# Redesigning an antibody Fv against a LuxR-type helix-turn-helix protein

The target is an HTH luxR-type domain-containing protein from Bacteroidota, possibly just one domain of it: MIEQNFVQDKDWDDFRQIFEQVHQDFFQRLQRNSQDLTPSDLRLASLIRLNIPSKDIAVVLGISPDSLRIARYRLRKKLGMTQGDSLSHFIGSL

The starting antibody Fv: VH: QVQLKESGPGLVAPSQSLSITCTVSGFSHTWADDHWVRQPPGKGLEWLGVIWYNGKAGYNSALMSRVSISKDNSKSQVFLKMKSLQTDDTAMYYCARIDSDPKKPDRIHFYWGQGTSVTVSS VL: QAVVTQESALTTSPGETVTLTCRSSTGADITENPVNWVQEKPDHLFTGLIGGTSNRNPGVPARFSGSLIGDKAALTITGAQTEDEAIYFCALNLHFQLVFGGGTKLTVL

Co-folded model of the target and the binder:
Amino acid sequence: MIEQNFVQDKDWDDFRQIFEQVHQDFFQRLQRNSQDLTPSDLRLASLIRLNIPSKDIAVVLGISPDSLRIARYRLRKKLGMTQGDSLSHFIGSL
Amino acid sequence: QVQLKESGPGLVAPSQSLSITCTVSGFSHTWADDHWVRQPPGKGLEWLGVIWYNGKAGYNSALMSRVSISKDNSKSQVFLKMKSLQTDDTAMYYCARIDSDPKKPDRIHFYWGQGTSVTVSS
Amino acid sequence: QAVVTQESALTTSPGETVTLTCRSSTGADITENPVNWVQEKPDHLFTGLIGGTSNRNPGVPARFSGSLIGDKAALTITGAQTEDEAIYFCALNLHFQLVFGGGTKLTVL
């Protein structure tokens, strides 16, 4: 149910269009911080922006809780966050 | 197998600077983070700082005025520099690597160096 | 600053299963961030055991496993052996830092 519906390219494109109507310029502001962001990174960042609990993020993305922890860790590195607040706080401020 | 080996001066006089080199051998992925950690005699582990795969570095806020971390990817070496040493900087110094496969992002391995002893004494 | 706490000491016997825990002052830190485990044996011999909360390093015996139990990270030794007598540190990957626990001294008798 959950894994197939969100990771498909068409489902992501539909989600992104709706997300950008509400959170204008979010992906532009996020990508200003890194040239290495993949579509998976953008999906993760958008769910963090929506304040979805980590348990539910893992389910929506169709990945294990372990994989989500590592994905958050890698996203922080790609964003160059060697100072300042948590990943969630930073993304929430965009 | 990934192996980490620290090389340092052993003995340093007070107020002098310390340089330690961590040499990485064996197969490792390009998305590795390198940390420096020390253990004073009879005490726990103290994190000094990190340099990430992309060259960005972060430091322990209590030490950041004295600590610098850099690397040379062509030589598979990571460097710790620390200035204004005092006797309470006497410790075992370690490099530690968090190795991550970009093709399997849920696979992270934690490698630890052999350590090098640094004594700060007259 | 986050504080990472471990049991100071645990005793087990050969063949027994023992679980060491690692907790943070904020439980979400442990559940949302990777936790690593390292073993220290006499003369400062450190061996990395677990990365990313549950990933055993190559060459580490299968009796070692990493997991979460509630809001704590756990290192479980299934069928402890006398050579497992050591100090075990957890290291929380928090933001850009490694935050170490104080270490657990495991005695195997």

## The site

The Fv covers a helical surface where Ile70 and Tyr73 lie among the basic Arg69, Arg74, Arg76, Lys77 and Lys78, and extends onto the loop from Gly80 to Ser86. Binder residues are prefixed H: (heavy) or L: (light) and numbered sequentially along each chain; unprefixed residues are the target's.

All structures and binding outcomes here are computed, and none has been checked by measurement. Each variant is compared with the working design, the best so far, and its changes are kept only if it takes over that role.

## CDR-H3 and the light chain around Tyr73

In CDR-H3, H:Ser100 hydrogen-bonds to Arg74. What does H:S100E do?

Result: The modelled interaction gets stronger, and this becomes the working design. The pose shifts, with H:Glu100 forming salt bridges to Arg74 and Lys77 while packing against and hydrogen-bonding to Tyr73. A negative charge between two basic side chains probably explains the gain.

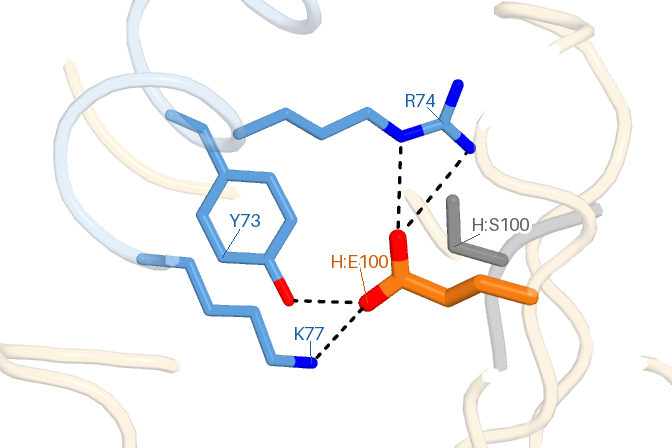
H:S100E beside Tyr73, Arg74 and Lys77, with the old side chain gray, the new one orange and target residues blue. These views use one predicted model apiece and draw its polar contacts as dashes; the discussion ignores those that don't recur across predictions.

H:Pro102 makes a backbone hydrogen bond to Arg74, H:Ile108 touches Ile70 and Arg74, and L:Phe96 in CDR-L3 lies against Tyr73, Arg76, Lys77, Met81 and Thr82. How do H:P102L, H:I108V and L:F96Y fare together?

Result: The predicted effect is strongly negative. No reliable pose emerges, so contacts cannot identify the cause.

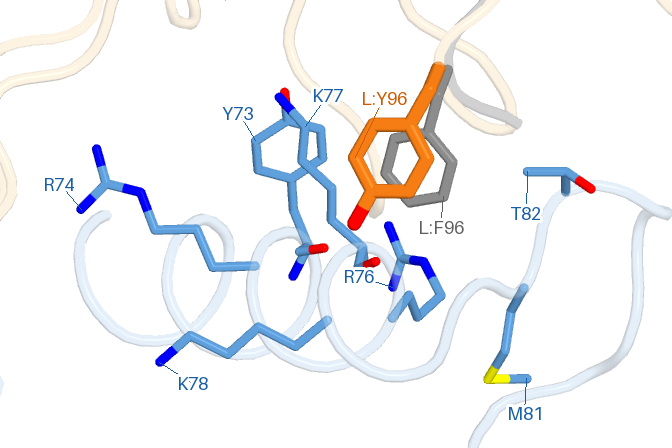
L:F96Y overlaid on the earlier pose, near Tyr73, Arg76, Lys77, Met81 and Thr82.

L:Pro34 in CDR-L1 rests on Tyr73. What follows from L:P34F?

Result: The change is predicted to impair binding. The phenylalanine still meets Tyr73, and L:Asn33 gains a backbone bond to Arg69, but L:Asn93 loses its hydrogen bond to Tyr73 and other packing disappears. The bulky ring may displace its neighbours.

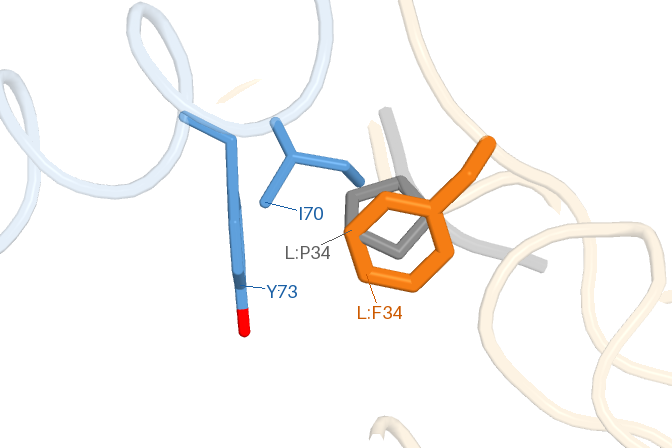
L:P34F with Ile70 and Tyr73.

Nearby, L:Glu32 makes a backbone hydrogen bond to Arg76. What about L:E32L?

Result: The modelled interaction gets much weaker. Leucine only grazes Arg69, and CDR-H3 loses packing on Ser67 and Arg74. A backbone bond needs no particular side chain, so the likelier cause is trading an acid for a hydrophobe among arginines.

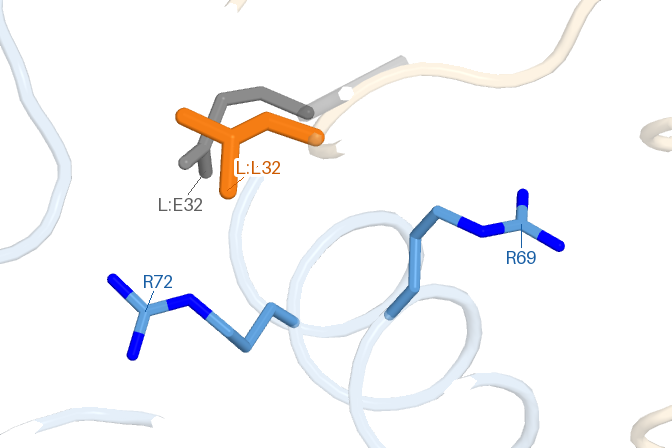
L:E32L with Arg69 and Arg72.

## The loops around Lys77 and Thr82

H:Trp31 in CDR-H1 lies against Arg74, Lys77 and Lys78, H:Ile108 touches Ile70 and Arg74, and L:Phe96 spans Tyr73 to Thr82. What is the effect of H:W31E, H:I108Q and L:F96Y?

Result: The predicted effect is negative. In a shifted pose, H:Glu31 forms salt bridges with Arg74 and Lys78, H:Gln108 meets Ile70 and Tyr73, and L:Tyr96 moves to Thr82 and Gln83. H:Glu100 loses Tyr73. The new charge pairs may not repay the lost packing.

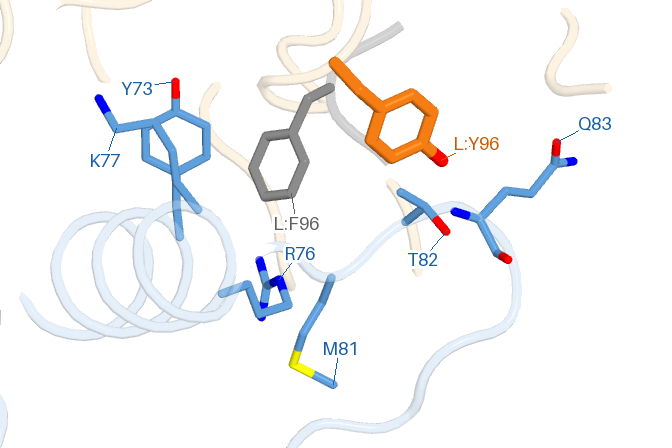
L:F96Y with Tyr73, Arg76, Lys77, Met81, Thr82 and Gln83.

L:Thr31 bonds to Arg69 through its backbone, and L:Phe96 still bridges helix and loop. How does pairing L:T31E with L:F96L turn out?

Result: The pair is predicted to improve binding and joins the working design. L:Glu31 keeps the backbone bond, L:Leu96 contacts Tyr73, Lys77 and Thr82, and L:Pro34 gains Ile70. Added charge near Arg69 or an easier fit for leucine could be responsible.

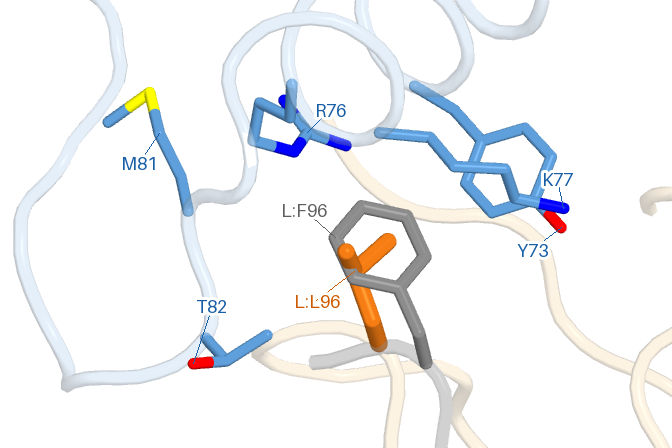
L:F96L with Tyr73, Arg76, Lys77, Met81 and Thr82.

H:Asp33 in CDR-H1 forms a salt bridge with Lys77, and H:Trp52 in CDR-H2 rests on Thr82. What happens with H:D33N and H:W52D?

Result: The pair is predicted to impair binding severely, and the complex cannot be modelled with confidence. Neutralising a partner of Lys77 is a plausible cause, though the changes are not separated.

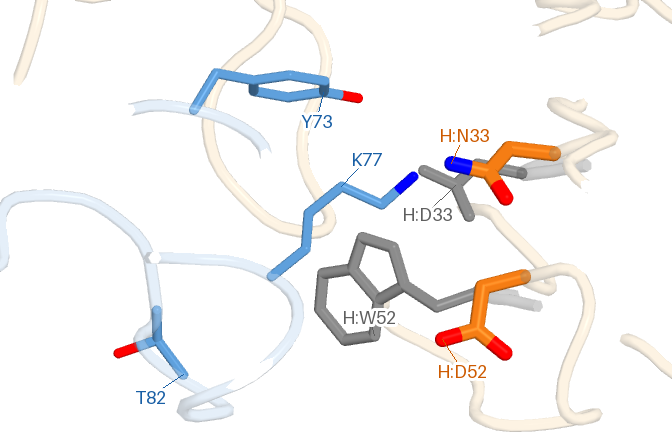
H:D33N and H:W52D with Tyr73, Lys77 and Thr82.

L:Glu32 has its backbone bond to Arg76, while L:Leu96 contacts Tyr73, Lys77 and Thr82. Where do L:E32I and L:L96V lead?

Result: The modelled interaction gets weaker. Isoleucine merely brushes Ser54, Arg69 and Arg72, and valine keeps only Thr82. Both the missing acid and the shorter reach may contribute.

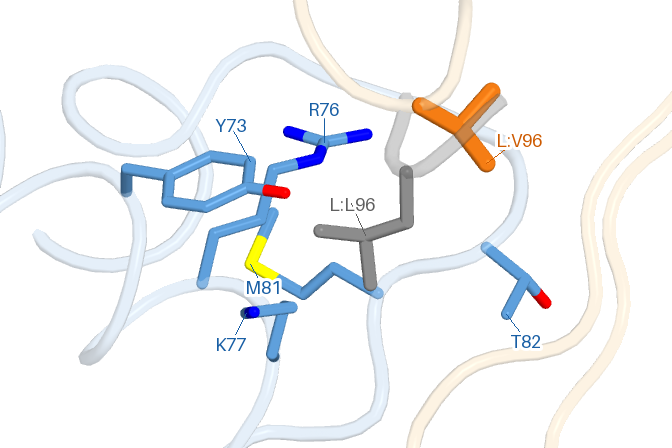
L:L96V with Tyr73, Arg76, Lys77, Met81 and Thr82.

L:Asn33 hydrogen-bonds to Arg76, and L:His95 in CDR-L3 sits against Thr82 and Gly84. What do L:N33D and L:H95I bring?

Result: Their predicted effect is negative. L:Asp33 makes a salt bridge with Arg76, and L:Ile95 contacts Arg76, Lys77, Met81 and Thr82. However, H:Glu100 and H:Ile108 stop packing on Tyr73, which may outweigh the local gains.

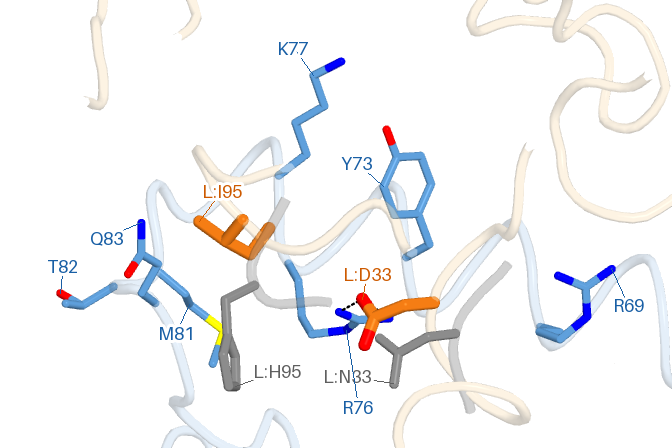
L:H95I and L:N33D with Arg69, Tyr73, Arg76, Lys77 and Thr82.

## The helical face from Ser67 to Lys78

H:Pro105 in CDR-H3 touches Ser67, and L:Gly52 in CDR-L2 just reaches Ile70. How do H:P105V and L:G52F compare?

Result: Together they are predicted to impair binding. Valine makes only glancing contact with Ile70 and Arg74. L:Phe52 lands on Tyr73 while H:Glu100 and H:Ile108 lose it, suggesting that the new ring competes with existing partners.

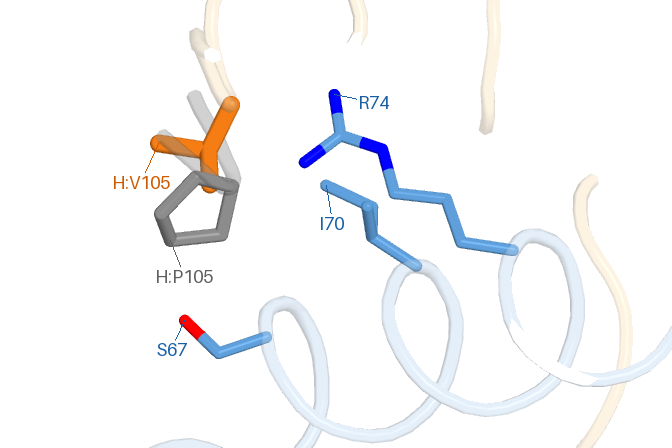
H:P105V with Ser67, Ile70 and Arg74.

H:Asp33 is still paired with Lys77. What does H:D33T do alone?

Result: The modelled interaction gets far weaker. Threonine scarcely reaches Tyr73 or Lys77, and the salt bridge is gone. This single change suggests that the carboxylate is an anchor that a neutral polar group cannot replace.

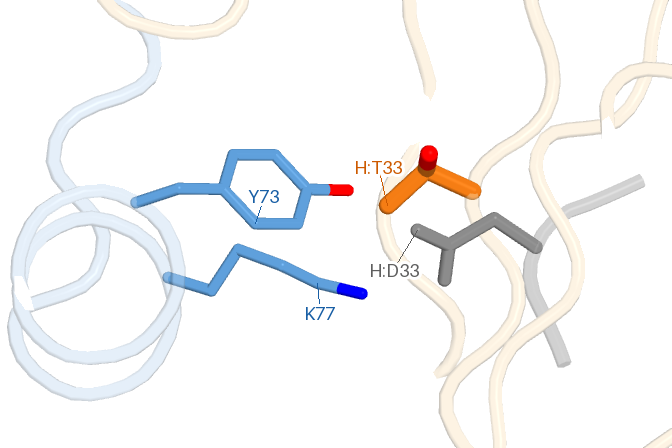
H:D33T with Tyr73 and Lys77.

H:Tyr53 in CDR-H2 lies against Lys77, and H:Asp101 bonds to Arg74 through its backbone. What comes of H:Y53F with H:D101S?

Result: The predicted effect is negative. Both contacts survive, although CDR-H3 packing and the L:Glu32 bond to Arg76 are lost. The local contacts offer no explanation; losing an acid near Arg74 is one possibility.

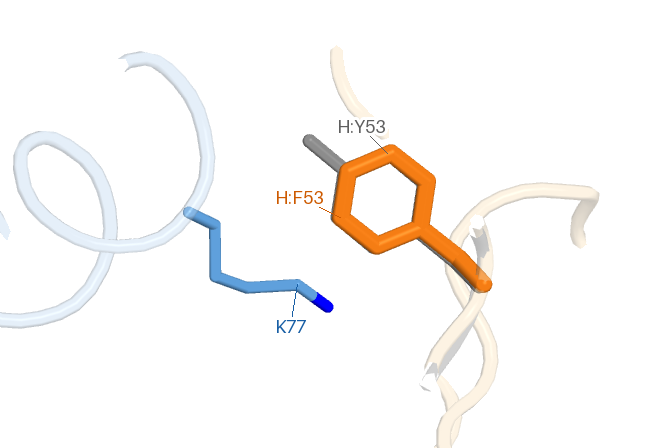
H:Y53F near Lys77, with the old binder overlaid on the new pose.

H:Glu100 engages Tyr73, Arg74 and Lys77, and L:Leu96 contacts Tyr73, Lys77 and Thr82. What if H:E100S and L:L96F restore the starting residues?

Result: The modelled interaction gets weaker. Serine keeps only a hydrogen bond to Arg74, and phenylalanine settles on Thr82 and Gln83. This fits a role for the two salt bridges, but leaves leucine's own contribution unresolved.

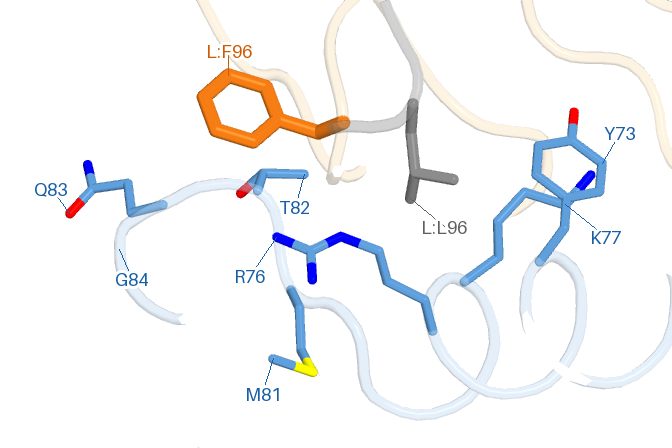
L:L96F with Tyr73, Arg76, Lys77, Thr82 and Gln83.

H:Asp33 pairs with Lys77, while L:His95 touches Thr82 and Gly84. What is the outcome of H:D33W plus L:H95N?

Result: These changes are predicted to impair binding greatly, leaving no dependable pose. As with asparagine and threonine, removing the acid at H:33 is the likely problem, although L:H95N may add to it.

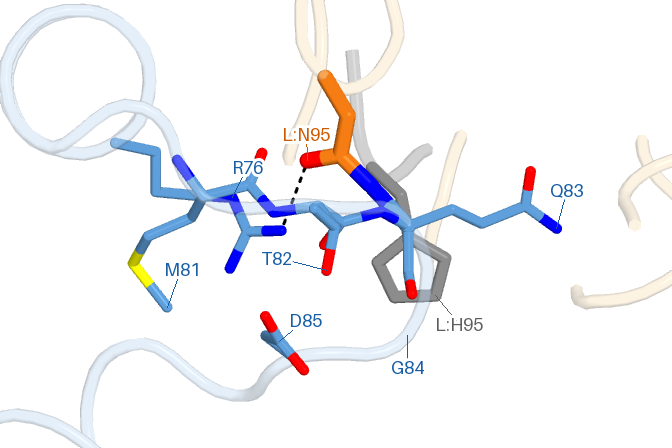
L:H95N with Arg76, Thr82, Gly84 and Asp85.

H:Trp52 rests on Thr82, H:Glu100 engages Tyr73, Arg74 and Lys77, and H:Ile108 contacts Ile70, Tyr73 and Arg74. How do H:W52T, H:E100D and H:I108L fare?

Result: The modelled interaction gets stronger, and all three enter the working design. Aspartate keeps both salt bridges, leucine covers Ile70 and Tyr73, and threonine hardly touches Thr82. H:Asp33 gains a hydrogen bond to Tyr73, H:Tyr53 one to Asp36, and the H:Trp31 backbone one to Lys77. Smaller side chains may let the heavy chain settle closer, but no single change can be credited.

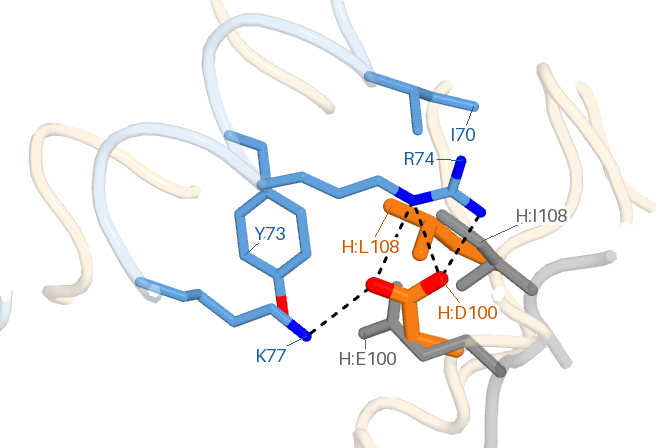
H:E100D and H:I108L with Ile70, Tyr73, Arg74 and Lys77.

## The flanks of the helical patch

In CDR-H2, H:Thr52 skims Thr82 and H:Asn54 skims Lys77 and Lys78; H:Leu108 covers Ile70 and Tyr73. What do H:T52Y, H:N54E and H:L108F do?

Result: The predicted effect is negative. Tyrosine packs on Thr82 and phenylalanine keeps leucine's partners, but glutamate finds no lasting contact. H:Tyr53 loses Asp36 and Lys78, and H:Ala57 loses its backbone bond to Thr82, so added bulk may be shifting CDR-H2.

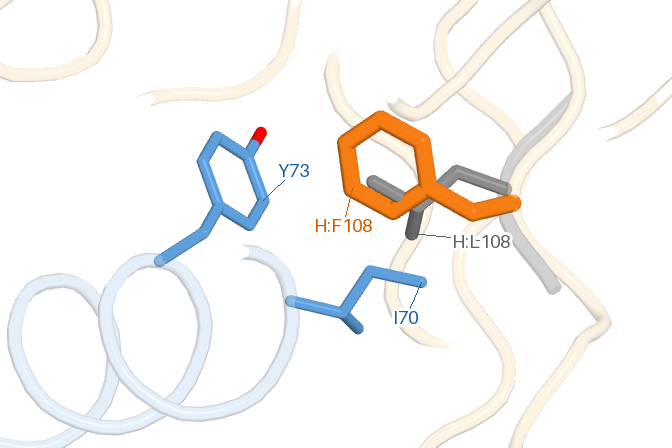
H:L108F with Ile70 and Tyr73.

H:Pro105 lightly touches Ser67, Ile70 and Arg74, H:Arg107 grazes Arg74, and L:Asn33 hydrogen-bonds to Arg76. What about H:P105D, H:R107K and L:N33D?

Result: The modelled interaction is essentially unchanged, and the working design stays. L:Asp33 forms a salt bridge with Arg76, and lysine remains marginal. H:Asp105 gains a backbone bond to Arg74 while H:Asp101 and H:Lys104 lose theirs, so gains and losses may cancel.

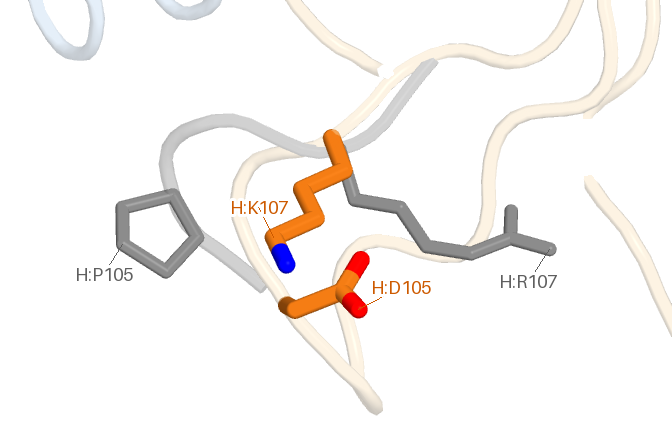
H:P105D and H:R107K, with the old binder overlaid on the new pose and no target residue close enough to draw.

L:Ile30 brushes Arg69, L:Pro34 lies against Arg69 and Tyr73, and L:Asn93 in CDR-L3 touches Tyr73. How do L:I30L, L:P34D and L:N93F turn out?

Result: The predicted effect is neutral, and the changes are not kept. L:Leu30 stays peripheral and L:Phe93 keeps Tyr73. L:Asp34 gains a salt bridge with Arg69 but leaves Tyr73, and L:Glu31 loses its bond to Arg69, apparently an even trade.

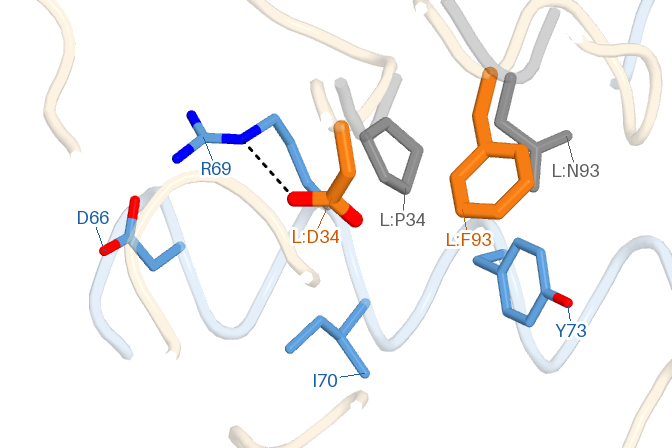
L:P34D and L:N93F with Asp66, Arg69, Ile70 and Tyr73.

## What this target wants from a binder

The best design carries H:W52T, H:S100D, H:I108L, L:T31E and L:F96L. Its interface is modelled with confidence, and its predicted binding is far stronger than that of the starting Fv.

Its sequence: VH: QVQLKESGPGLVAPSQSLSITCTVSGFSHTWADDHWVRQPPGKGLEWLGVITYNGKAGYNSALMSRVSISKDNSKSQVFLKMKSLQTDDTAMYYCARIDDDPKKPDRLHFYWGQGTSVTVSS VL: QAVVTQESALTTSPGETVTLTCRSSTGADIEENPVNWVQEKPDHLFTGLIGGTSNRNPGVPARFSGSLIGDKAALTITGAQTEDEAIYFCALNLHLQLVFGGGTKLTVL

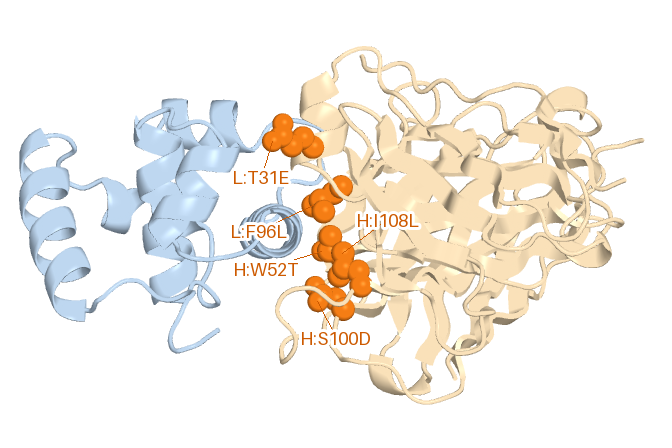
The whole final complex, with the target pale blue, the binder pale orange and side chains that differ from the start as orange spheres.

The predictions favor well-placed acids above all: aspartate at H:33 for Lys77, and aspartate or glutamate at H:100 for Arg74 and Lys77. They also favor keeping L:Glu32, which in the final model hydrogen-bonds to Ser54 and lies against Arg72. Single changes support all three positions. Further salt bridges, from H:31, L:33 or L:34, come with no net predicted gain in the combinations tried.

For packing, the predictions favor medium-sized aliphatic side chains, with H:Leu108 over Ile70 and Tyr73 and L:Leu96 reaching from Tyr73 to Thr82. A small residue at H:52 accompanies these, while H:Trp31 and H:Tyr53 lie along the basic side chains. This evidence comes from combined changes and is less certain.

The predictions argue against removing the anchoring acids, crowding Tyr73 with a ring at L:34 or possibly L:52, and gaining a local contact at the expense of those around it.